# Substitutions in an antibody Fv against a ChrR-like cupin domain

The site on this bacterial ChrR-like cupin domain-containing protein posed a mixed chemical problem. Its strands and loops set acidic and basic side chains among prolines, aliphatic groups and a tyrosine, so a binder had to cover nonpolar surface while accommodating charges of both signs. All structures and binding outcomes here were computed, with no measured affinities behind them.

Target sequence: MAKKQQEIHEVESIPWRPVENCPGVYEKILNYDPETGSVTRLLKYEPGTRTEEVLVHDFYEEILVLEGTLIDVRKNLVFKKGYYGYRHPGMEHGPYYSPDGMITFEIRTYECKKDKGHGEVESDDRG

Starting Fv: VH: EVQLVESGGGLVQPGGSLRLSCAASGFTSNGLSNHWVRQAPGKGLEWVAYIILVDGKTYYADSVKGRFTISADTSKNTAYLQMNSLRAEDTAVYYCAREGVTSKSTVGLKFYWGQGTLVTVSS VL: DIQMTQSPSSLSASVGDRVTITCRASQSIGSFVAWYQQKPGKAPKLLIYSASKLQSGVPSRFSGSRSGTDFTLTISSLQPEDFATYYCQQFYGISFTFGQGTKVEIK

A model of the two together, with the target as the first chain:
């Protein structure tokens, strides 16, 4: 099974949902694959948002910065509109600071694991 | 050992200008941001401005916006505060502070402070 | 701006007393709070960062805690050198704000 087929459509009316335990962080889930747990989403940081931890994921992640600024504080790197990234599982990143806020388009991909679901969308993610 | 040393304080007339410097040393990386914080005689601490060191983005308190300019020269590890159109209420000790990361591992953010430099605005 | 409402503004205490000072943030700010001690004519001294982490060289009688948007600095047994003014500071927002300060005086 793959992500549900969807025609090109407007996403502005989809409500932002707070990411649990992540003050200032919101997401819109645009699509997901229930068998693998792979997800396509928008992620938003309100102005001044910080995350507290170095992040390590067990999925592949593509990221495109659509708006604003995202700073990887530990690596001292600035990501701005038009910046693209692709992370393999295990890549360390963060903690983050976004003084002016930001929005990213993100794709999470799990390889070939039916019993590893993204059904825990609420428990993660800071980027 | 990390150190922040402010300089450039002094006596200045209302409407005058003054430039403060903050030299940083002992940091293992450039850090995230450099701040100026002031304290008027007998009063509490007031944040004034900060600069994001990696990209030069600046932020100001409303009380100084348009009059003060923060800048940094990362090659000299020094931040500056240019103060123009000074007023009596700008009289304060000005502290430099830097938000830094102590290592590349999982470590919390810390603020480091200088000893302050006195600015007196008086006719 | 995120407001930090610090209380009390002053307190009187004796050596050996347990002292508690609080700050309330006007919104959720995670653990992005620092606590400072300041003595007359001196720079602020960092005591606690990230709400509860003790700065190196600070005595273990100082501790910090968080419950939601409420932040607490505790001195478990007050010493003569602890009579000072204490400030909380948030560093989550884009305008870094301080509490109004708490002066701890000898009773």
């Amino acid at each position: 099974m793959a992500k549900k087929q969807q025609e090109i459509h407007e996403v502005e009316s989809i409500p932002w949902r707070p990411v649990e335990n992540c003050p200032g962080v919101y997401e819109k889930i645009l699509n997901y694959d229930p068998e693998t747990g792979s997800v396509t989403r928008l992620l938003k940081y309100e102005p001044g948002t910080r995350t507290e931890e170095v992040l390590v994921h067990d999925f592949y992640e593509e990221i495109l910065v659509l708006e604003g600024t995202l700073i990887d504080v530990r690596k001292n790197l600035v990501f701005k509109k038009g910046y693209y990234g692709y992370r393999h599982p295990g890549m360390e990143h963060g903690p983050y600071y976004s003084p002016d806020g930001m929005i990213t388009f993100e794709i999470r991909t799990y390889e070939c694991k039916k019993d590893k679901g993204h059904g825990e969308v609420e428990s993660d993610d800071r980027g | 050992e990390v150190q922040l040393v402010e300089s450039g304080g002094g006596l200045v007339q209302p409407g005058g200008s003054l430039r403060l410097s903050c030299a940083a040393s002992g940091f293992t990386s450039n850090g995230l941001s450099n701040h100026w914080v002031r304290q008027a005689p007998g009063k509490g601490l007031e944040w004034v401005a900060y600069i994001i060191l990696v990209d030069g983005k600046t932020y100001y308190a409303d009380s100084v916006k348009g009059r003060f300019t923060i800048s940094a020269d990362t090659s000299k590890n020094t931040a500056y505060l240019q103060m123009n159109s000074l007023r009596a209420e700008d009289t304060a000790v000005y502290y430099c502070a830097r938000e830094g990361v102590t290592s590349k591992s999982t470590v919390g953010l810390k603020f480091y402070w200088g000893q302050g430099t006195l600015v007196t605005v008086s006719s | 701006d995120i407001q930090m409402t610090q209380s009390p503004s002053s307190l009187s205490a004796s050596v050996g007393d347990r002292v508690t000072i609080t700050c309330r943030a006007s919104q959720s700010i995670g653990s992005f709070v620092a606590w400072y001690q300041q003595k007359p004519g001196k720079a602020p001294k960092l005591l606690i960062y990230s709400a509860s982490k003790l700065q190196s060289g600070v005595p273990s009688r100082f501790s910090g805690s968080r419950s939601g948007t409420d932040f607490t600095l505790t001195i478990s047994s007050l010493q003569p050198e602890d009579f000072a003014t204490y400030y909380c500071q948030q560093f989550y927002g884009i305008s870094f704000t301080f509490g109004q300060g708490t002066k701890v005086e000898i009773k």

HC and LC denote the binder's heavy and light chains, numbered sequentially along each chain rather than by an antibody scheme. Each step made one substitution in the template, meaning the best design up to that point.

## Step 1: HC Ser103Gly

The HC Ser103Gly variant was predicted to bind the target about as well as the template. Neither serine nor glycine made a lasting target contact from this CDR-H3 position, so the hydroxyl appeared dispensable. The template kept its serine.

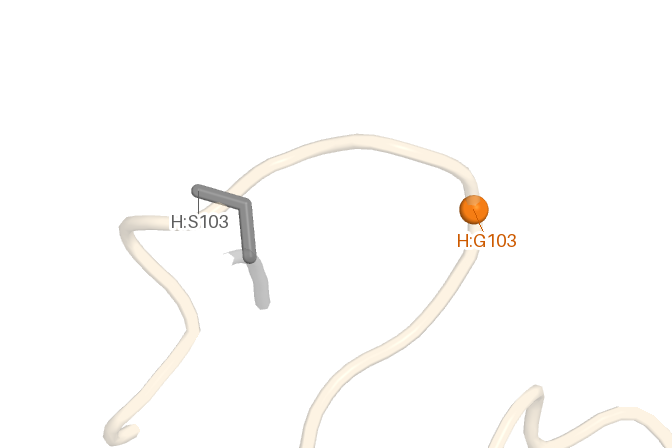
HC Ser103Gly, with the old binder laid onto the new pose, in the close-up colours of gray for old side chains, orange for new and blue for target residues, none of which lay near enough to draw here. Each close-up shows one of several predicted models, with close polar atoms joined by dashes; the text goes by what most predictions agree on, which may be fewer bonds.

## Step 2: HC Glu99Ala

For HC Glu99Ala, the computed call was much worse binding. The CDR-H3 glutamate had formed a salt bridge with target Arg50, and the alanine variant could not be placed reliably on the target. Removing the carboxylate probably deprived the arginine of a counter-charge that anchored the complex. Glutamate stayed.

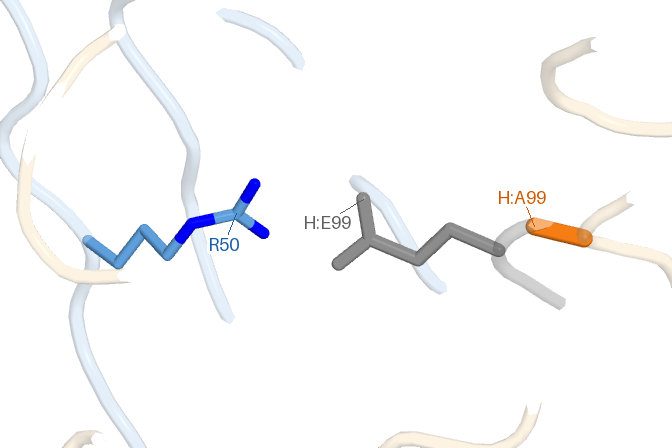
HC Glu99Ala beside target Arg50, with the variant laid onto the earlier design's pose.

## Step 3: HC Tyr59Phe

Predicted binding after HC Tyr59Phe was worse than that of the template. In CDR-H2, the tyrosine had rested against target Pro99 and Asp100 and hydrogen-bonded to the aspartate. The variant gave no dependable binding geometry. Since phenylalanine retains the ring and lacks only the hydroxyl, that hydrogen bond was the likely loss. The substitution was dropped.

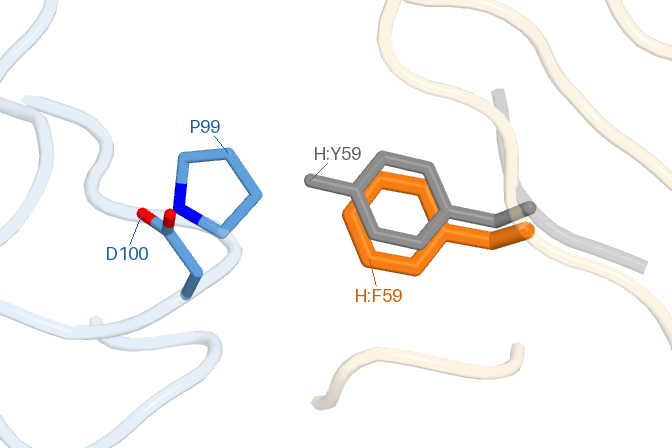
HC Tyr59Phe with target Pro99 and Asp100.

## Step 4: HC Lys104Tyr

With HC Lys104Tyr, the binder was expected to hold the target much as before. The CDR-H3 lysine had only grazed target Arg74, and tyrosine found no persistent partner. Trading a positive charge for an aromatic ring seemed to matter little at this edge of the interface, and lysine remained.

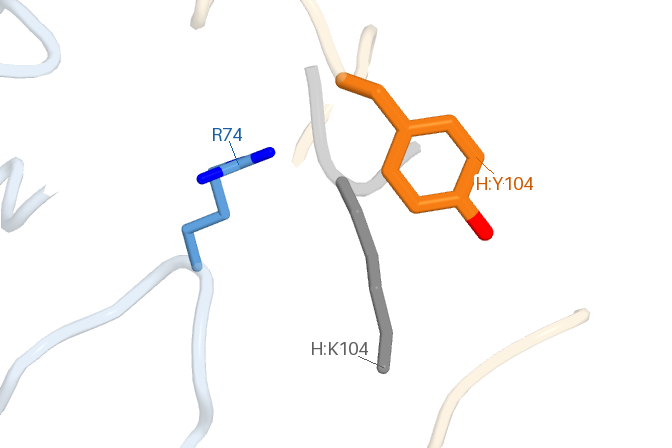
HC Lys104Tyr near target Arg74.

## Step 5: HC Leu109Ala

HC Leu109Ala had essentially no expected effect on affinity. The CDR-H3 leucine had brushed target Arg50 and Val73, whereas alanine made no regular contact. Nearby, HC Val107 gained packing against target Glu52. The leucine's contacts may have been too slight to miss, or the new packing may have offset them. The template was unchanged.

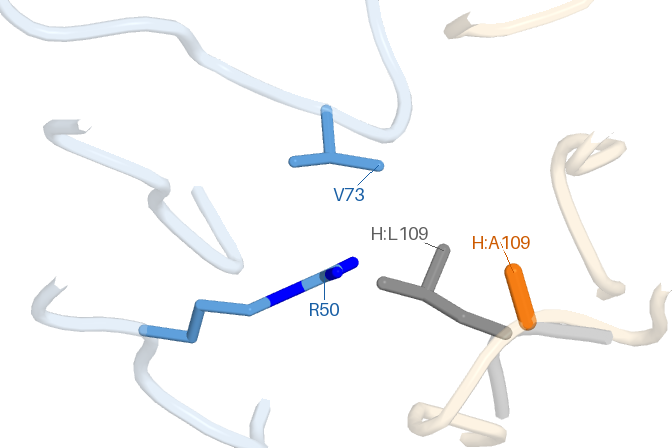
HC Leu109Ala with target Arg50 and Val73.

## Step 6: LC Ile94Arg

The LC Ile94Arg variant was predicted to bind more tightly than the template. Isoleucine at this CDR-L3 position had simply lain against target Pro99. Arginine preserved that contact, hydrogen-bonded to the proline's backbone and formed a salt bridge with target Asp100. Its aliphatic stem and charged tip plausibly suited a loop that offered a nonpolar ring next to a carboxylate. This variant became the template.

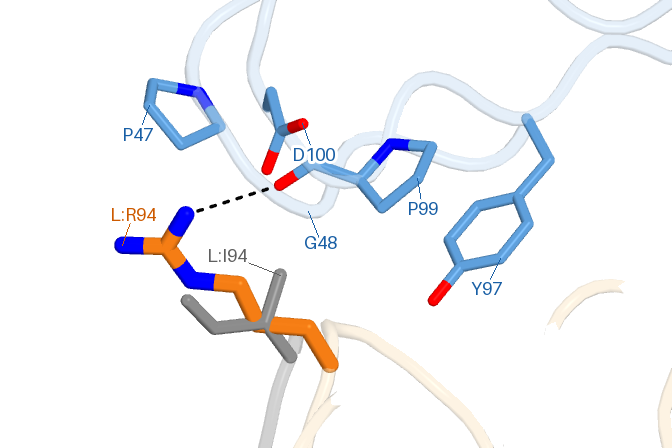
LC Ile94Arg with target Pro47, Gly48, Tyr97, Pro99 and Asp100.

## Step 7: HC Lys104Arg

For HC Lys104Arg, the computed call was no real difference. In the current template, the lysine had made only glancing contact with target Val54. Arginine sat close to the like charge of target Arg74, with no evident penalty. Together with the tyrosine result, this suggested a tolerant position that contributed little. Lysine was retained.

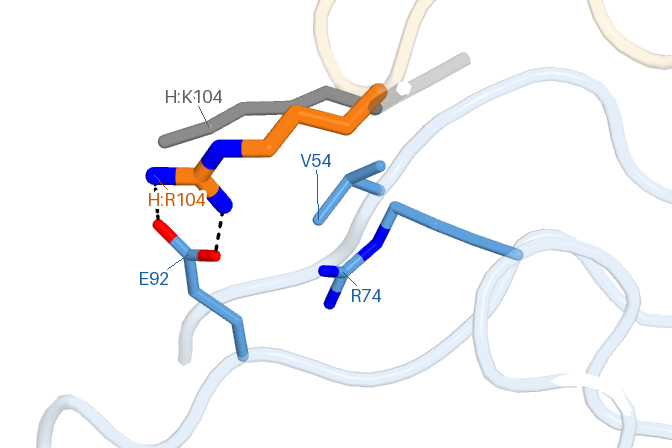
HC Lys104Arg with target Val54, Arg74 and Glu92.

## Step 8: LC Tyr92Trp

Modelled binding after LC Tyr92Trp was better than that of the template. The CDR-L3 tyrosine had packed against target Thr49 and Arg50. Tryptophan kept those contacts, extended over target Pro23, Gly24 and Gly48, and hydrogen-bonded to the backbone of Arg50. The larger indole probably helped by spanning the strand and neighbouring loop, where glycines leave the main chain accessible to a flat ring. The substitution was carried forward.

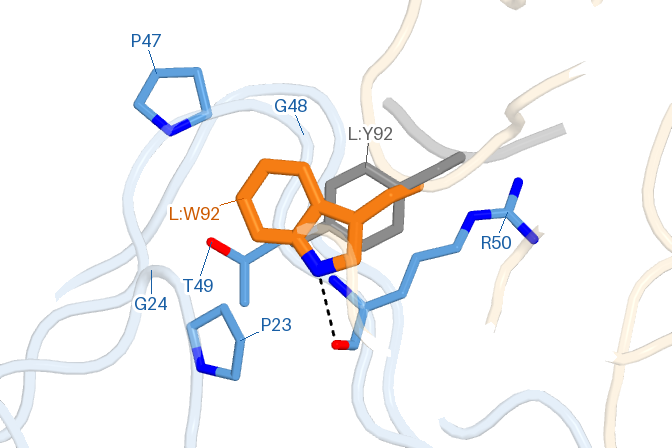
LC Tyr92Trp with target Pro23, Gly24, Pro47, Gly48, Thr49 and Arg50.

## Step 9: LC Gly93Asp

With LC Gly93Asp, the binder was expected to bind far less avidly. This CDR-L3 glycine had hydrogen-bonded through its backbone to target Tyr97, and the aspartate variant yielded no trustworthy pose. An added side chain may have crowded this close approach or disfavoured a backbone shape available to glycine. The template kept glycine.

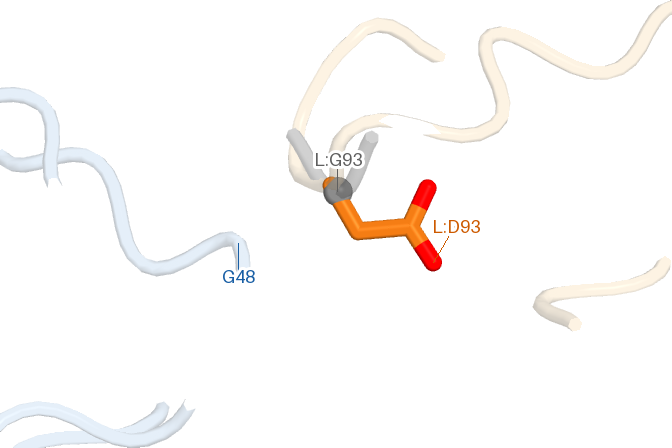
LC Gly93Asp near target Gly48, with the variant laid onto the earlier design's pose.

## Step 10: HC Leu109Phe

The predicted effect of HC Leu109Phe on affinity was beneficial. Leucine had lightly touched target Arg50, while phenylalanine made similarly faint contact with target Thr51 and Glu52. These contacts did not explain the gain. Because alanine had been neutral, the ring may have added support for CDR-H3 that neither smaller residue supplied. Phenylalanine entered the template.

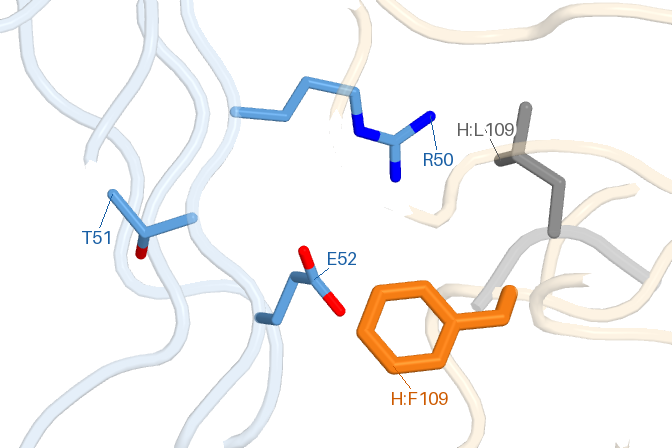
HC Leu109Phe with target Arg50, Thr51 and Glu52.

## Step 11: HC Val54Ile

The HC Val54Ile variant was predicted to bind about as tightly as the template. The CDR-H2 valine had packed against target Asn76 and Val78, and isoleucine also reached target Leu77. Either branched side chain apparently covered this strand adequately, so the extra contact brought no clear benefit. Valine stayed.

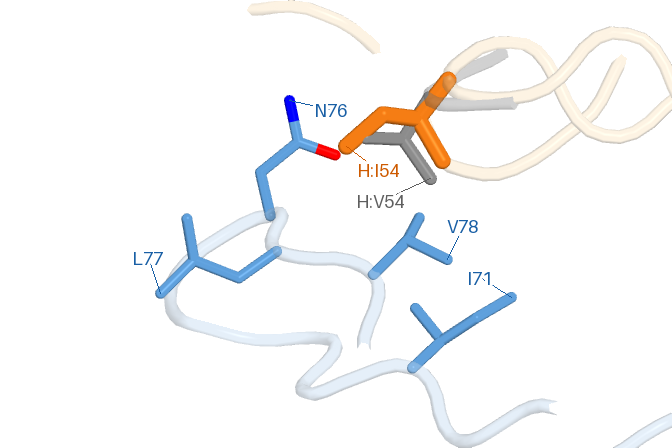
HC Val54Ile with target Ile71, Asn76, Leu77 and Val78.

## Step 12: LC Gly93Ser

For LC Gly93Ser, the computed call was far weaker binding. In this template, the glycine backbone had hydrogen-bonded to both the backbone of target Gly48 and target Tyr97. Serine kept the Tyr97 bond but lost the one to Gly48, and neighbouring LC Trp92 lost its bond to the target Arg50 backbone. A small, neutral residue thus fared poorly, as aspartate had, pointing to space or backbone geometry rather than charge alone. Glycine remained.

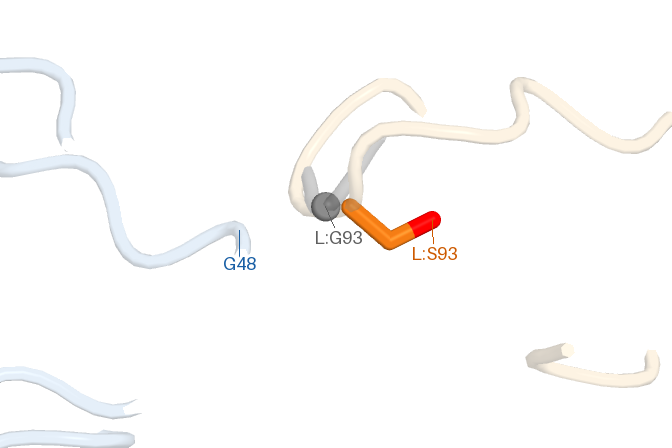
LC Gly93Ser near target Gly48.

## Step 13: HC Gly100Val

Predicted binding after HC Gly100Val was better than that of the template. Neither residue made sustained contact with the target, so the contacts offered no explanation. Valine restricts the backbone more than glycine and might have steadied CDR-H3 between HC Glu99 and HC Val101, which both engaged the target. The variant became the template.

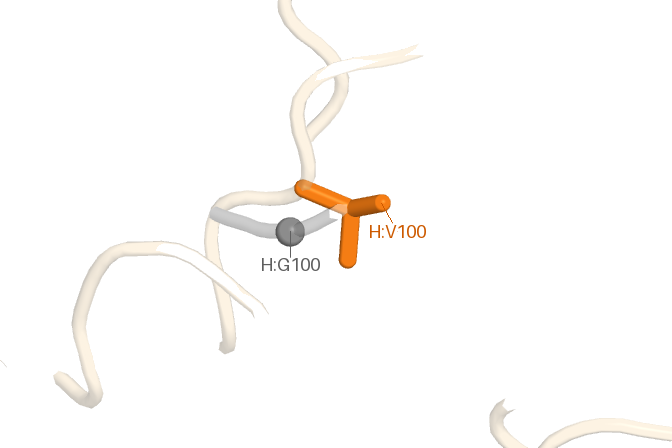
HC Gly100Val, with no target residue close enough to be drawn.

## Step 14: HC Glu99Asp

With HC Glu99Asp, the binder was expected to bind less avidly. Both acids formed a salt bridge with target Arg50, so the loss of a contact did not account for the result. Aspartate is one methylene shorter and perhaps reached the arginine with poorer geometry. Read alongside the alanine variant, this suggested that both charge and reach mattered. Glutamate was kept.

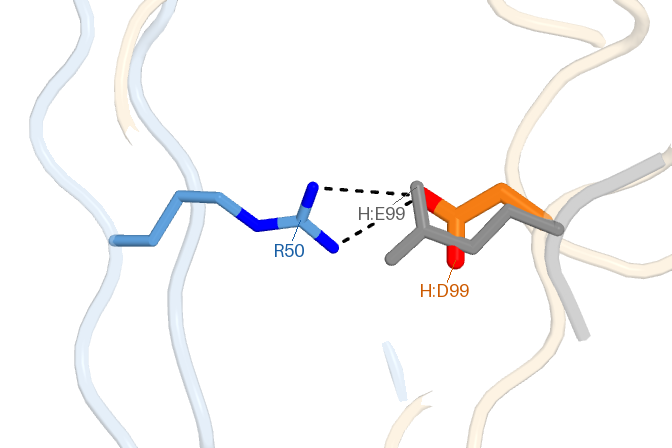
HC Glu99Asp with target Arg50.

## The resulting design

The best design combined LC Ile94Arg, LC Tyr92Trp, HC Leu109Phe and HC Gly100Val. It was predicted to bind far better than the starting Fv, with a confidently modelled interface in which HC Val107 and HC Phe109 both packed against target Pro95.

Final Fv: VH: EVQLVESGGGLVQPGGSLRLSCAASGFTSNGLSNHWVRQAPGKGLEWVAYIILVDGKTYYADSVKGRFTISADTSKNTAYLQMNSLRAEDTAVYYCAREVVTSKSTVGFKFYWGQGTLVTVSS VL: DIQMTQSPSSLSASVGDRVTITCRASQSIGSFVAWYQQKPGKAPKLLIYSASKLQSGVPSRFSGSRSGTDFTLTISSLQPEDFATYYCQQFWGRSFTFGQGTKVEIK

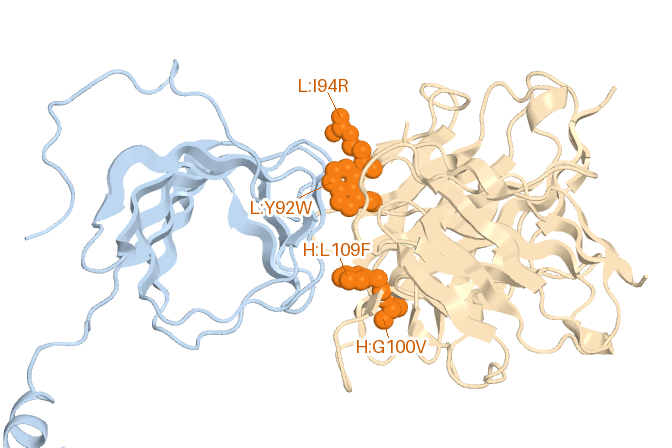
The whole final complex, with the target pale blue, the binder pale orange and the side chains that differ from the start as orange spheres.

## What the target wanted from a binder

The predictions favoured complementary partners for two target charges. Target Arg50 was best served by the long acidic side chain of HC Glu99. Target Asp100 paired with LC Arg94, the hydroxyl of HC Tyr59 and HC Lys57, which was never varied.

Around target Pro23, Gly24 and Gly48 to Arg50, they favoured a broad aromatic ring at LC Trp92, followed by LC Gly93 for close backbone hydrogen bonding. In CDR-H3, HC Phe109 and HC Val100 were preferred, for less certain reasons. Untested contacts included LC Phe32 against target Arg50 to Glu52, HC Tyr50 and HC Ile52 against target Tyr97, and HC Leu32 and HC Val101 against target Val73.

The substitutions tried at HC positions 54, 103 and 104 made little predicted difference. The models argued against removing or shortening the acid at HC 99, deleting the hydroxyl at HC 59, or adding even a small side chain at LC 93.